The target was ribosomal protein S18-alanine N-acetyltransferase from Clostridia.

Target sequence: MKKDDSMTEREERRDTDHYIAQDGSFWGVREAVPADLNDLVTLDDITKPVPWGRDAIAGFIGCVPGVFVLYPSNRAGMTLGGPVGFVIARWLGDECEIMSIGVHPQYRRRGLGRMLMETVRRTTLAHGKTSWILEVREYNTPALSLYKSIGFLEVGKRRDYYIDTGEAAILMRGDTTNGDPQ

Starting minibinder sequence: MSKKEKELKNLLKRLKERLKDAGFEILKMEVEEVKGSSYSGFEVHAEVRDPDGIYYYLTAFKIGDDIIIRYERR

A model of the two together, with the target as the first chain:
């Protein structure tokens, strides 16, 4: 029999990134699927000052880069629970735009946001794109700290951008080749 | 010793402690200096074995004060 099974099975395989947190716990990051939508809506509600809502999130599921979810796993990579974090990204010309990122409040300070960002960085670089961008509320100190630690630099500011608070948006840009072998 | 050499020694020490605490036996470890347009540092590639005898390849690198460990079963 020909090796058709190996060639055909590539369509059904999903890349999952596996991580070990500083406390020794195991985590997975994968593309979201439609079954994740309820969990994503919940995470959006509890992590965002102004939630995106179901329809907006659903519109990115299945896109590339699209939506990634982060969930607890065991060492072998088996899922132990539902998603506790997410990131939404899109291509914007030759750049990747991080449109939203959230980690459940009870799971913060474990490096989980960095895991989500690392998966997006690798995905972006795999598509030949070396730049990524985002906008963040000027007073969102935890998010600003995360992005600076990844190598993002402030490149602009939009005054009175966020309608709910009047906060400025800080525009940041990074290089997706940071931390990658040449 | 240089600043770069001190950074590497600290990364390797922290990494080895975390892997041992997680139950891994380190079989092979290689260090690669990584250069980007705005970042320069170290990436560690290791082969490890868990208590059940399962082998993994892992990649570790520093982001800020954190060490990110990505791994894959082999």

All structures and effects on binding described here were predicted computationally, and none was measured in the laboratory.

## Candidate 1

Asp66Tyr and Arg70Phe altered the binder's fourth strand. Asp66 had hydrogen-bonded to target Gln22 and formed a salt bridge with target Arg114, while Arg70 had paired with target Glu118 and lain against target Tyr19 and Arg122. Relative to the parent sequence, initially the starting design, predicted affinity was greatly lowered. No reliable complex emerged, possibly because both salt bridges were removed.

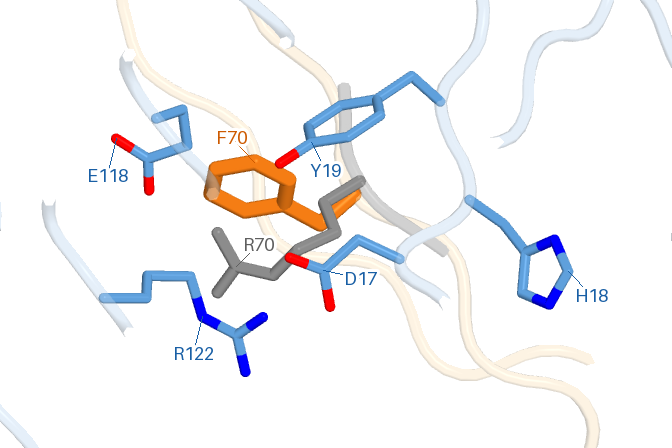
Arg70Phe overlaid on the parent pose near target Tyr19 and Glu118, with the old side chain gray, the new one orange and target residues blue. These views use one predicted model apiece and draw its polar contacts as dashes; a bond that most other predictions lack is treated as absent in the text.

## Candidate 2

Arg70Met was combined with Arg18Lys in the first helix, where arginine had hydrogen-bonded to the backbone of target Ile20 and Ala21. When these edits were applied, binding was predicted to weaken. Binder Lys18 bonded to the backbone of target Gln22 instead, and Met70 touched target Asp17, Tyr19 and Arg122 without a salt bridge. Either change could have been responsible.

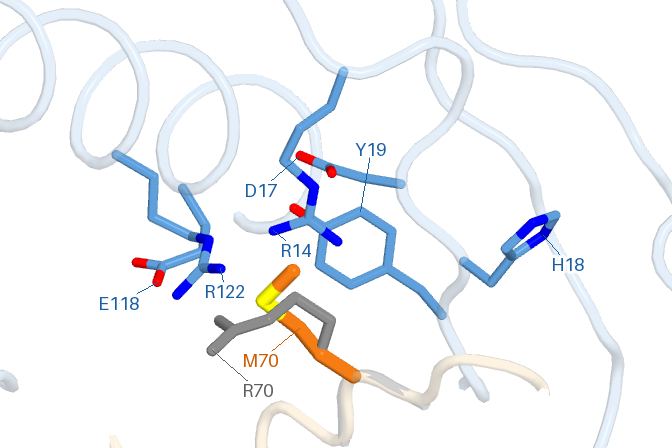
Arg70Met beside target Asp17, Tyr19, Glu118 and Arg122.

## Candidate 3

Arg70Phe alone replaced the partner of target Glu118. It yielded a looser predicted binder. The ring met target Asp17, Tyr19 and Arg122, but this packing apparently could not compensate for the lost charge pair. The smaller setback suggested that Asp66Tyr had added to the damage in candidate 1.

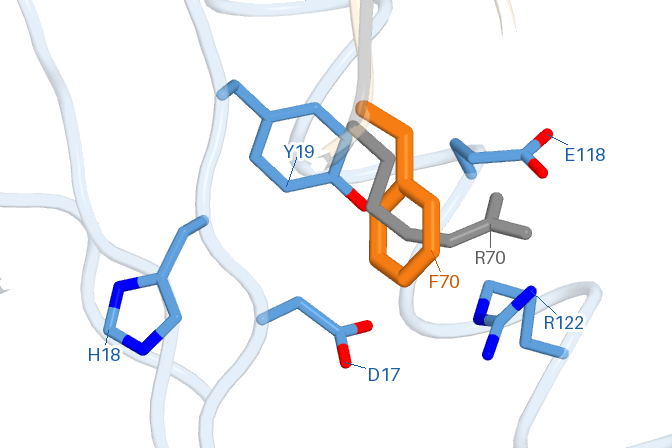
Arg70Phe among target Asp17, Tyr19, Glu118 and Arg122.

## Candidate 4

Lys35His changed a loop residue that grazed target Asp180, and Arg70Glu reversed the charge facing target Glu118. With both in place, the modelled binder fell far behind the parent sequence. Its placement became uncertain, plausibly through repulsion between the two glutamates, although the edits were not separated.

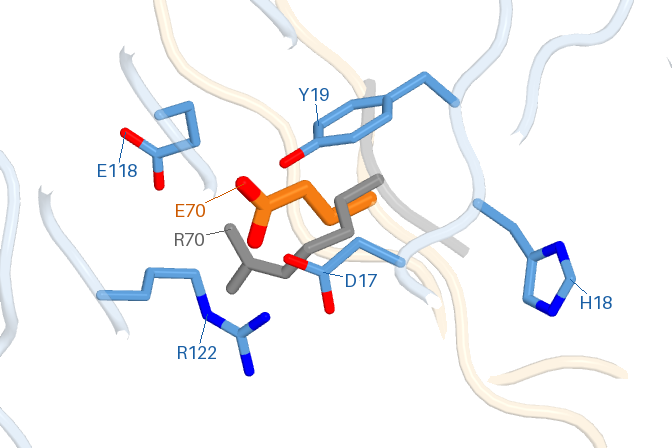
Arg70Glu overlaid on the parent pose near target Glu118 and Arg122.

## Candidate 5

Arg18Lys returned alongside Tyr71Phe in the fourth strand. Binder Tyr71 had paired backbones with target His18, nestled among target Tyr19, Ile20 and Phe26, and hydrogen-bonded to the backbone of target Asn74 and Arg75. The variant was expected to bind much less tightly. It lacked a dependable pose, whereas candidate 2 had kept one with Arg18Lys, which cast suspicion on the missing tyrosine hydroxyl.

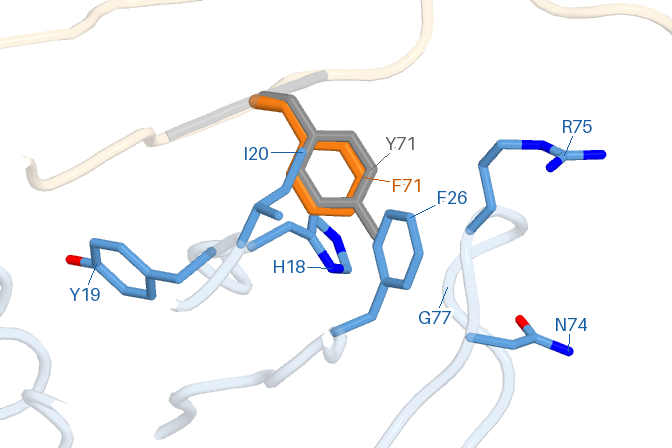
Tyr71Phe near target Phe26, Asn74 and Arg75.

## Candidate 6

Asp66Ala and Arg70Lys changed the partners of target Arg114 and Glu118, respectively. Predicted affinity fell below that of the parent sequence. Binder Ala66 still touched target Arg114, while Lys70 formed its salt bridge with target Asp17. Keeping the positive charge therefore did not preserve the original pairing, though either edit could explain the decline.

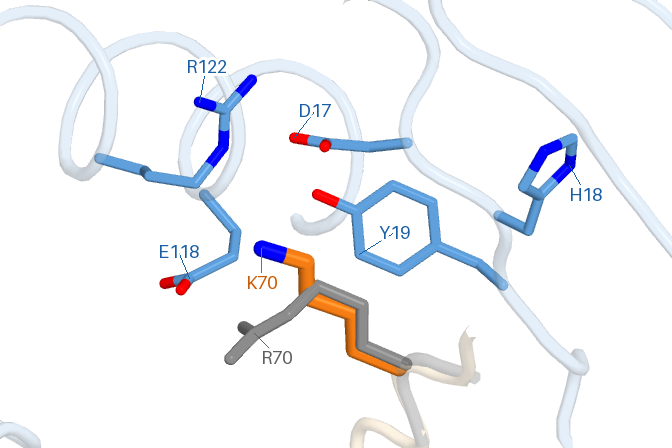
Arg70Lys beside target Asp17, Tyr19 and Glu118.

## Candidate 7

Ser37Asn altered a loop residue hydrogen-bonded to target Asp175, and Tyr56Glu a third-strand residue that brushed target Arg75 and Ala76. With these edits applied, computed binding weakened sharply. The binder could not be placed with confidence, a result that these sparse contacts did not explain.

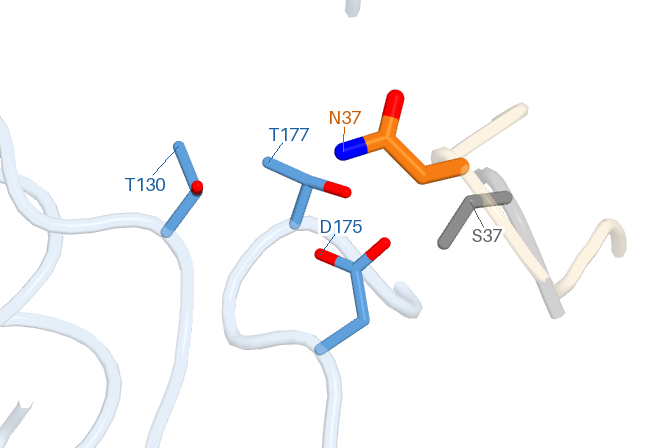
Ser37Asn overlaid on the parent pose near target Asp175 and Thr177.

## Candidate 8

Glu32Arg reversed the charge of a first-strand residue resting on target Pro181. It yielded a binder predicted to be roughly equivalent to the parent sequence, and was not retained. The arginine made no lasting target contact, suggesting that the proline contact was dispensable.

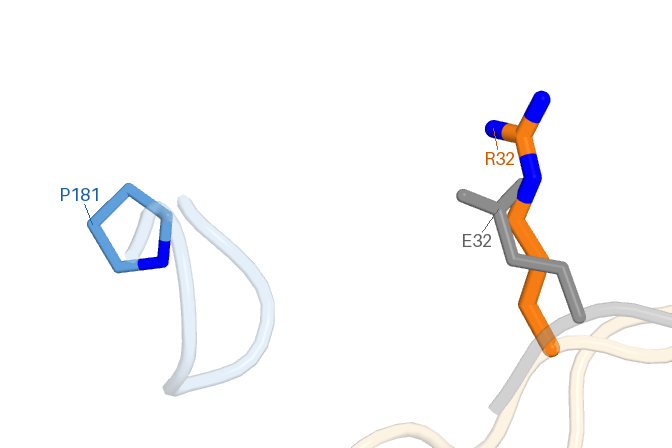
Glu32Arg near target Pro181.

## Candidate 9

Pro51Val changed a loop residue that skimmed target Arg75, while Asp66Phe removed the carboxylate paired with target Arg114. With both in place, the binder was predicted to underperform the parent sequence badly. No clear binding mode remained. A bulky ring may have suited that polar site poorly, or losing proline may have disturbed the loop.

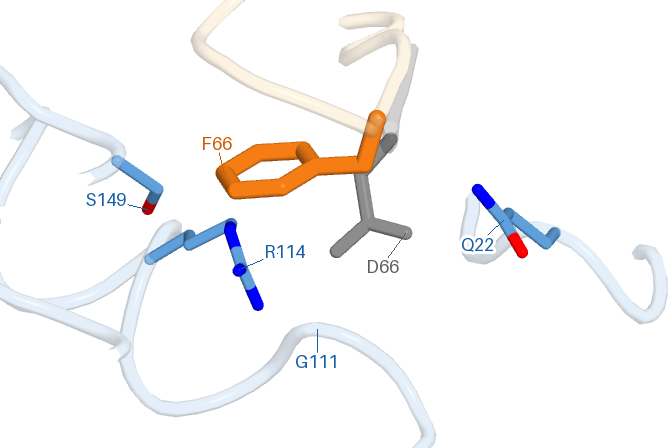
Asp66Phe overlaid on the parent pose near target Gln22 and Arg114.

## Candidate 10

Ile63Leu altered a third-strand residue lying against target Arg114, Ser149 and Ile150, and Tyr71Ala removed the ring beside target Ile20 and Phe26. This variant was expected to bind far less tightly. It gave no trustworthy pose, and the share due to each edit was unresolved.

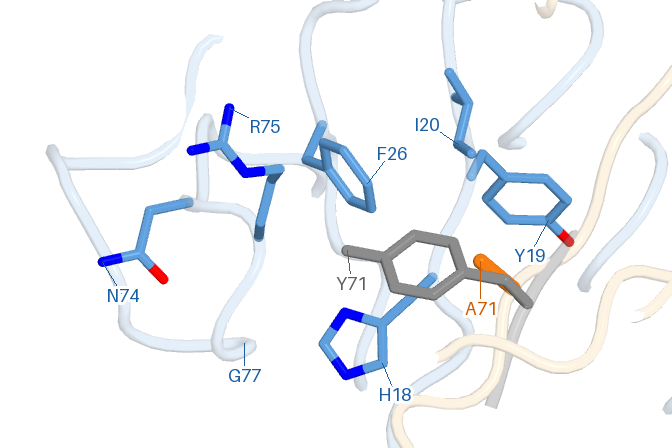
Tyr71Ala among target His18, Ile20 and Phe26.

## Candidate 11

Tyr71Ala was next made alone, deleting both the ring and the hydroxyl that reached target Asn74 and Arg75. Predicted affinity was greatly lowered, again without a reliable pose. This edit thus sufficed to account for the previous result, and the tyrosine was probably an anchor of the interface.

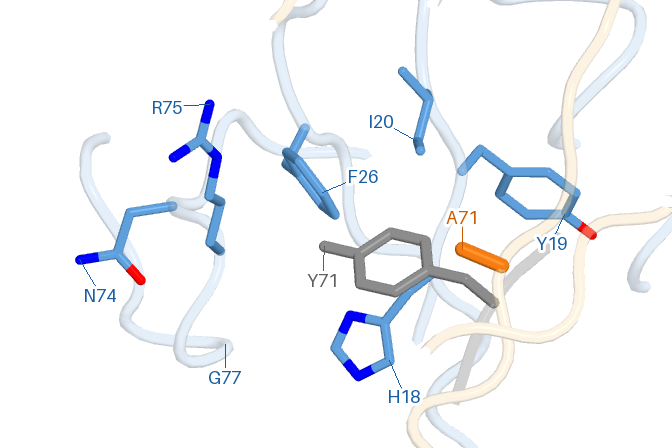
Tyr71Ala beside target Tyr19, Asn74 and Arg75.

## Candidate 12

Ile63Ser and Asp66Trp replaced two binder residues that touched target Arg114. When both were applied, modelled binding weakened severely and the complex became ill-defined. Lost hydrophobic packing and a large ring in place of a charge pair were both plausible causes.

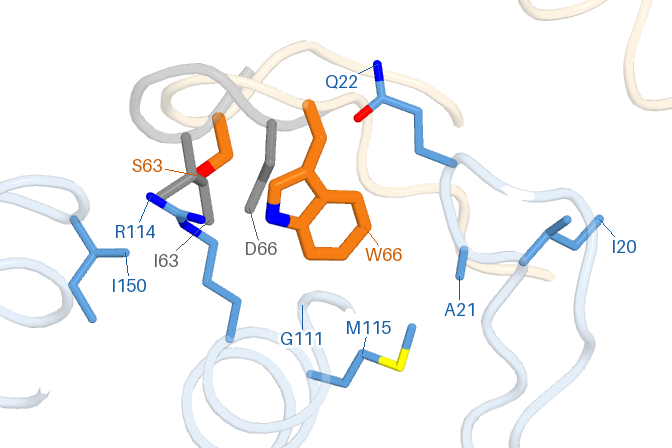
Asp66Trp and Ile63Ser near target Gln22, Arg114 and Ile150.

## Candidate 13

Asp66Phe and Arg70Leu substituted hydrophobic side chains for the partners of target Arg114 and Glu118. Together they yielded a much looser predicted binder. No convincing pose was found, consistent with this charged surface preferring complementary charges.

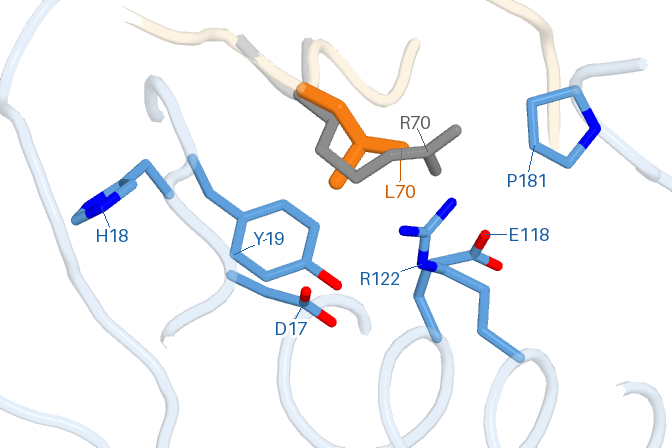
Arg70Leu near target Tyr19, Glu118 and Arg122.

## Candidate 14

Ile68Met and Glu72Lys both lay in the fourth strand, where Ile68 had contacted target Tyr19 and Arg114 and Glu72 had no stable target partner. With these in place, the binder was predicted to outbind the parent sequence by a wide margin, and both edits were carried forward.

Binder Met68 kept the old contacts and also reached target Met115, while Lys72 only grazed target His18. Elsewhere, binder Ala22 engaged target Phe26 and Arg75, and that arginine gained contact with binder Pro51 while losing its salt bridge to binder Asp52. The longer, flexible methionine may have filled its site better, but the charge reversal could also have contributed.

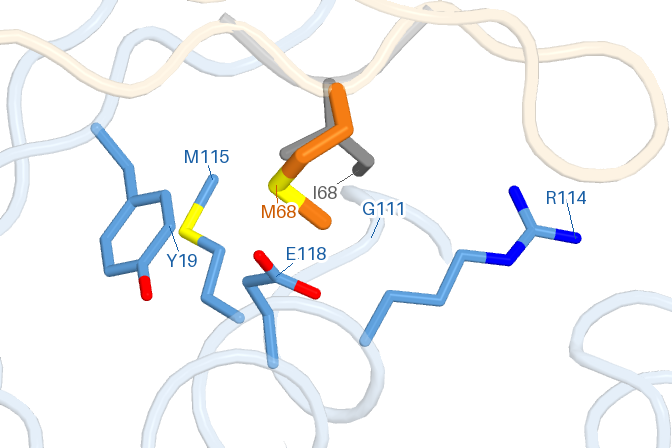
Ile68Met among target Tyr19, Arg114, Met115 and Glu118.

## Candidate 15

Ser37Arg changed a loop residue that now made a backbone hydrogen bond with target Asn178, and His45Tyr a second-strand residue without persistent target contact. The variant was expected to bind more tightly and became the parent sequence. Binder Arg37 merely brushed target Asp175 and Tyr45 remained unengaged, so the contacts left the gain unexplained.

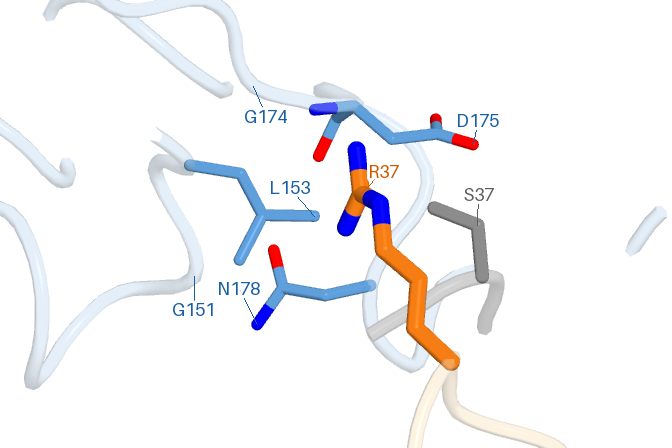
Ser37Arg near target Asp175 and Asn178.

## Candidate 16

Tyr45Phe removed the hydroxyl from that unengaged tyrosine, and Tyr56Lys replaced the ring lightly touching target Arg75 and Ala76. Predicted affinity dropped steeply, and neither edit was kept. Binder Lys56 hydrogen-bonded to the backbone of target Arg75, and binder Lys72 paired with target Asp17. However, binder Ile63 and Tyr71 lost packing against target Arg114 and Tyr19, respectively, which may have outweighed the polar gains.

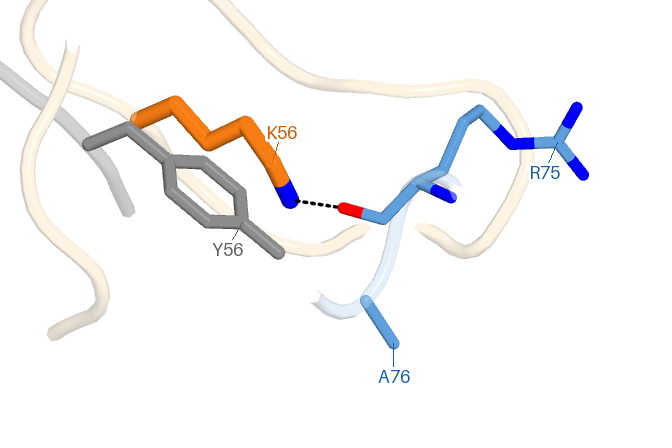
Tyr56Lys beside target Arg75 and Ala76.

## Candidate 17

Gly41Asn added a side chain at a loop position with no sustained target contact. When it was applied, binding was predicted to strengthen, and the edit was retained. The asparagine found no steady partner on the target, but the pose shifted, bringing binder Arg37 against target Asn178 and binder Tyr39 against target Ile150 and Gly151. Replacing a flexible glycine may have acted indirectly by reshaping the loop.

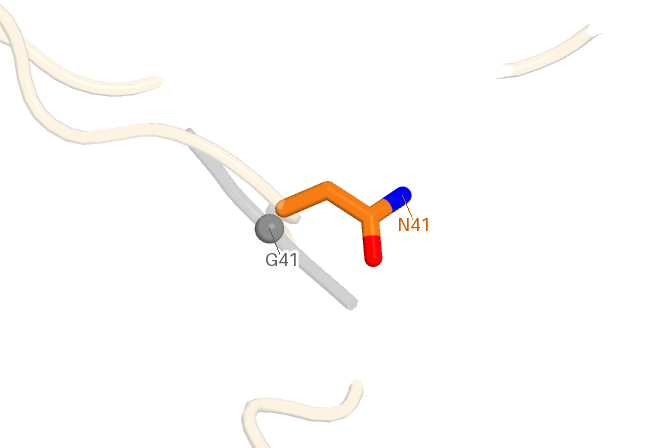
Gly41Asn, with no target residue close enough to be drawn.

## The final design

Candidate 17 was the best design overall. It carried Ser37Arg, Gly41Asn, His45Tyr, Ile68Met and Glu72Lys, and its predicted binding was far better than that of the starting design.

Final sequence: MSKKEKELKNLLKRLKERLKDAGFEILKMEVEEVKGRSYSNFEVYAEVRDPDGIYYYLTAFKIGDDIMIRYKRR

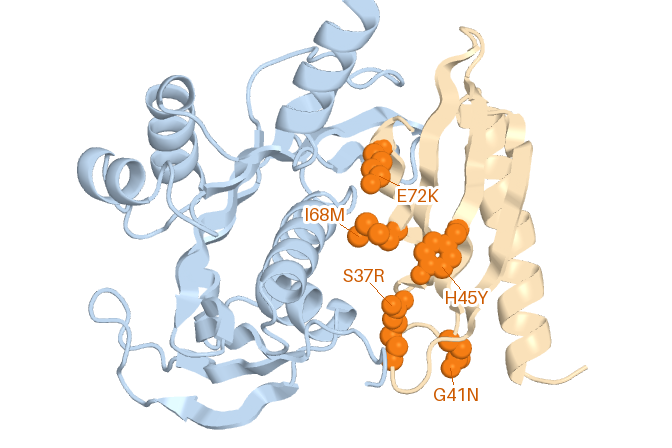
The final complex, with the target pale blue, the binder pale orange and side chains that differ from the start as orange spheres.

The predictions favored a binder whose fourth strand paired backbones with target His18 and Ile20 through binder Tyr71 and Ile69. Along that strand they preferred tyrosine at 71, for its ring and probably its hydroxyl, and arginine at 70 opposite target Glu118. Methionine at 68, reaching target Met115, was favored together with lysine at 72. Binder Arg18 and the hydrophobic Ile63 supplied flanking contacts, although neither was edited alone. Asparagine at binder position 41 and the combination of Arg37 and Tyr45 also helped, perhaps indirectly.

The predictions disfavored truncating binder Tyr71 or trading the Arg70 salt bridge for hydrophobic packing. Aromatic residues at binder position 66 and charged replacements for Tyr56 also appeared best avoided, although these were only examined alongside other edits.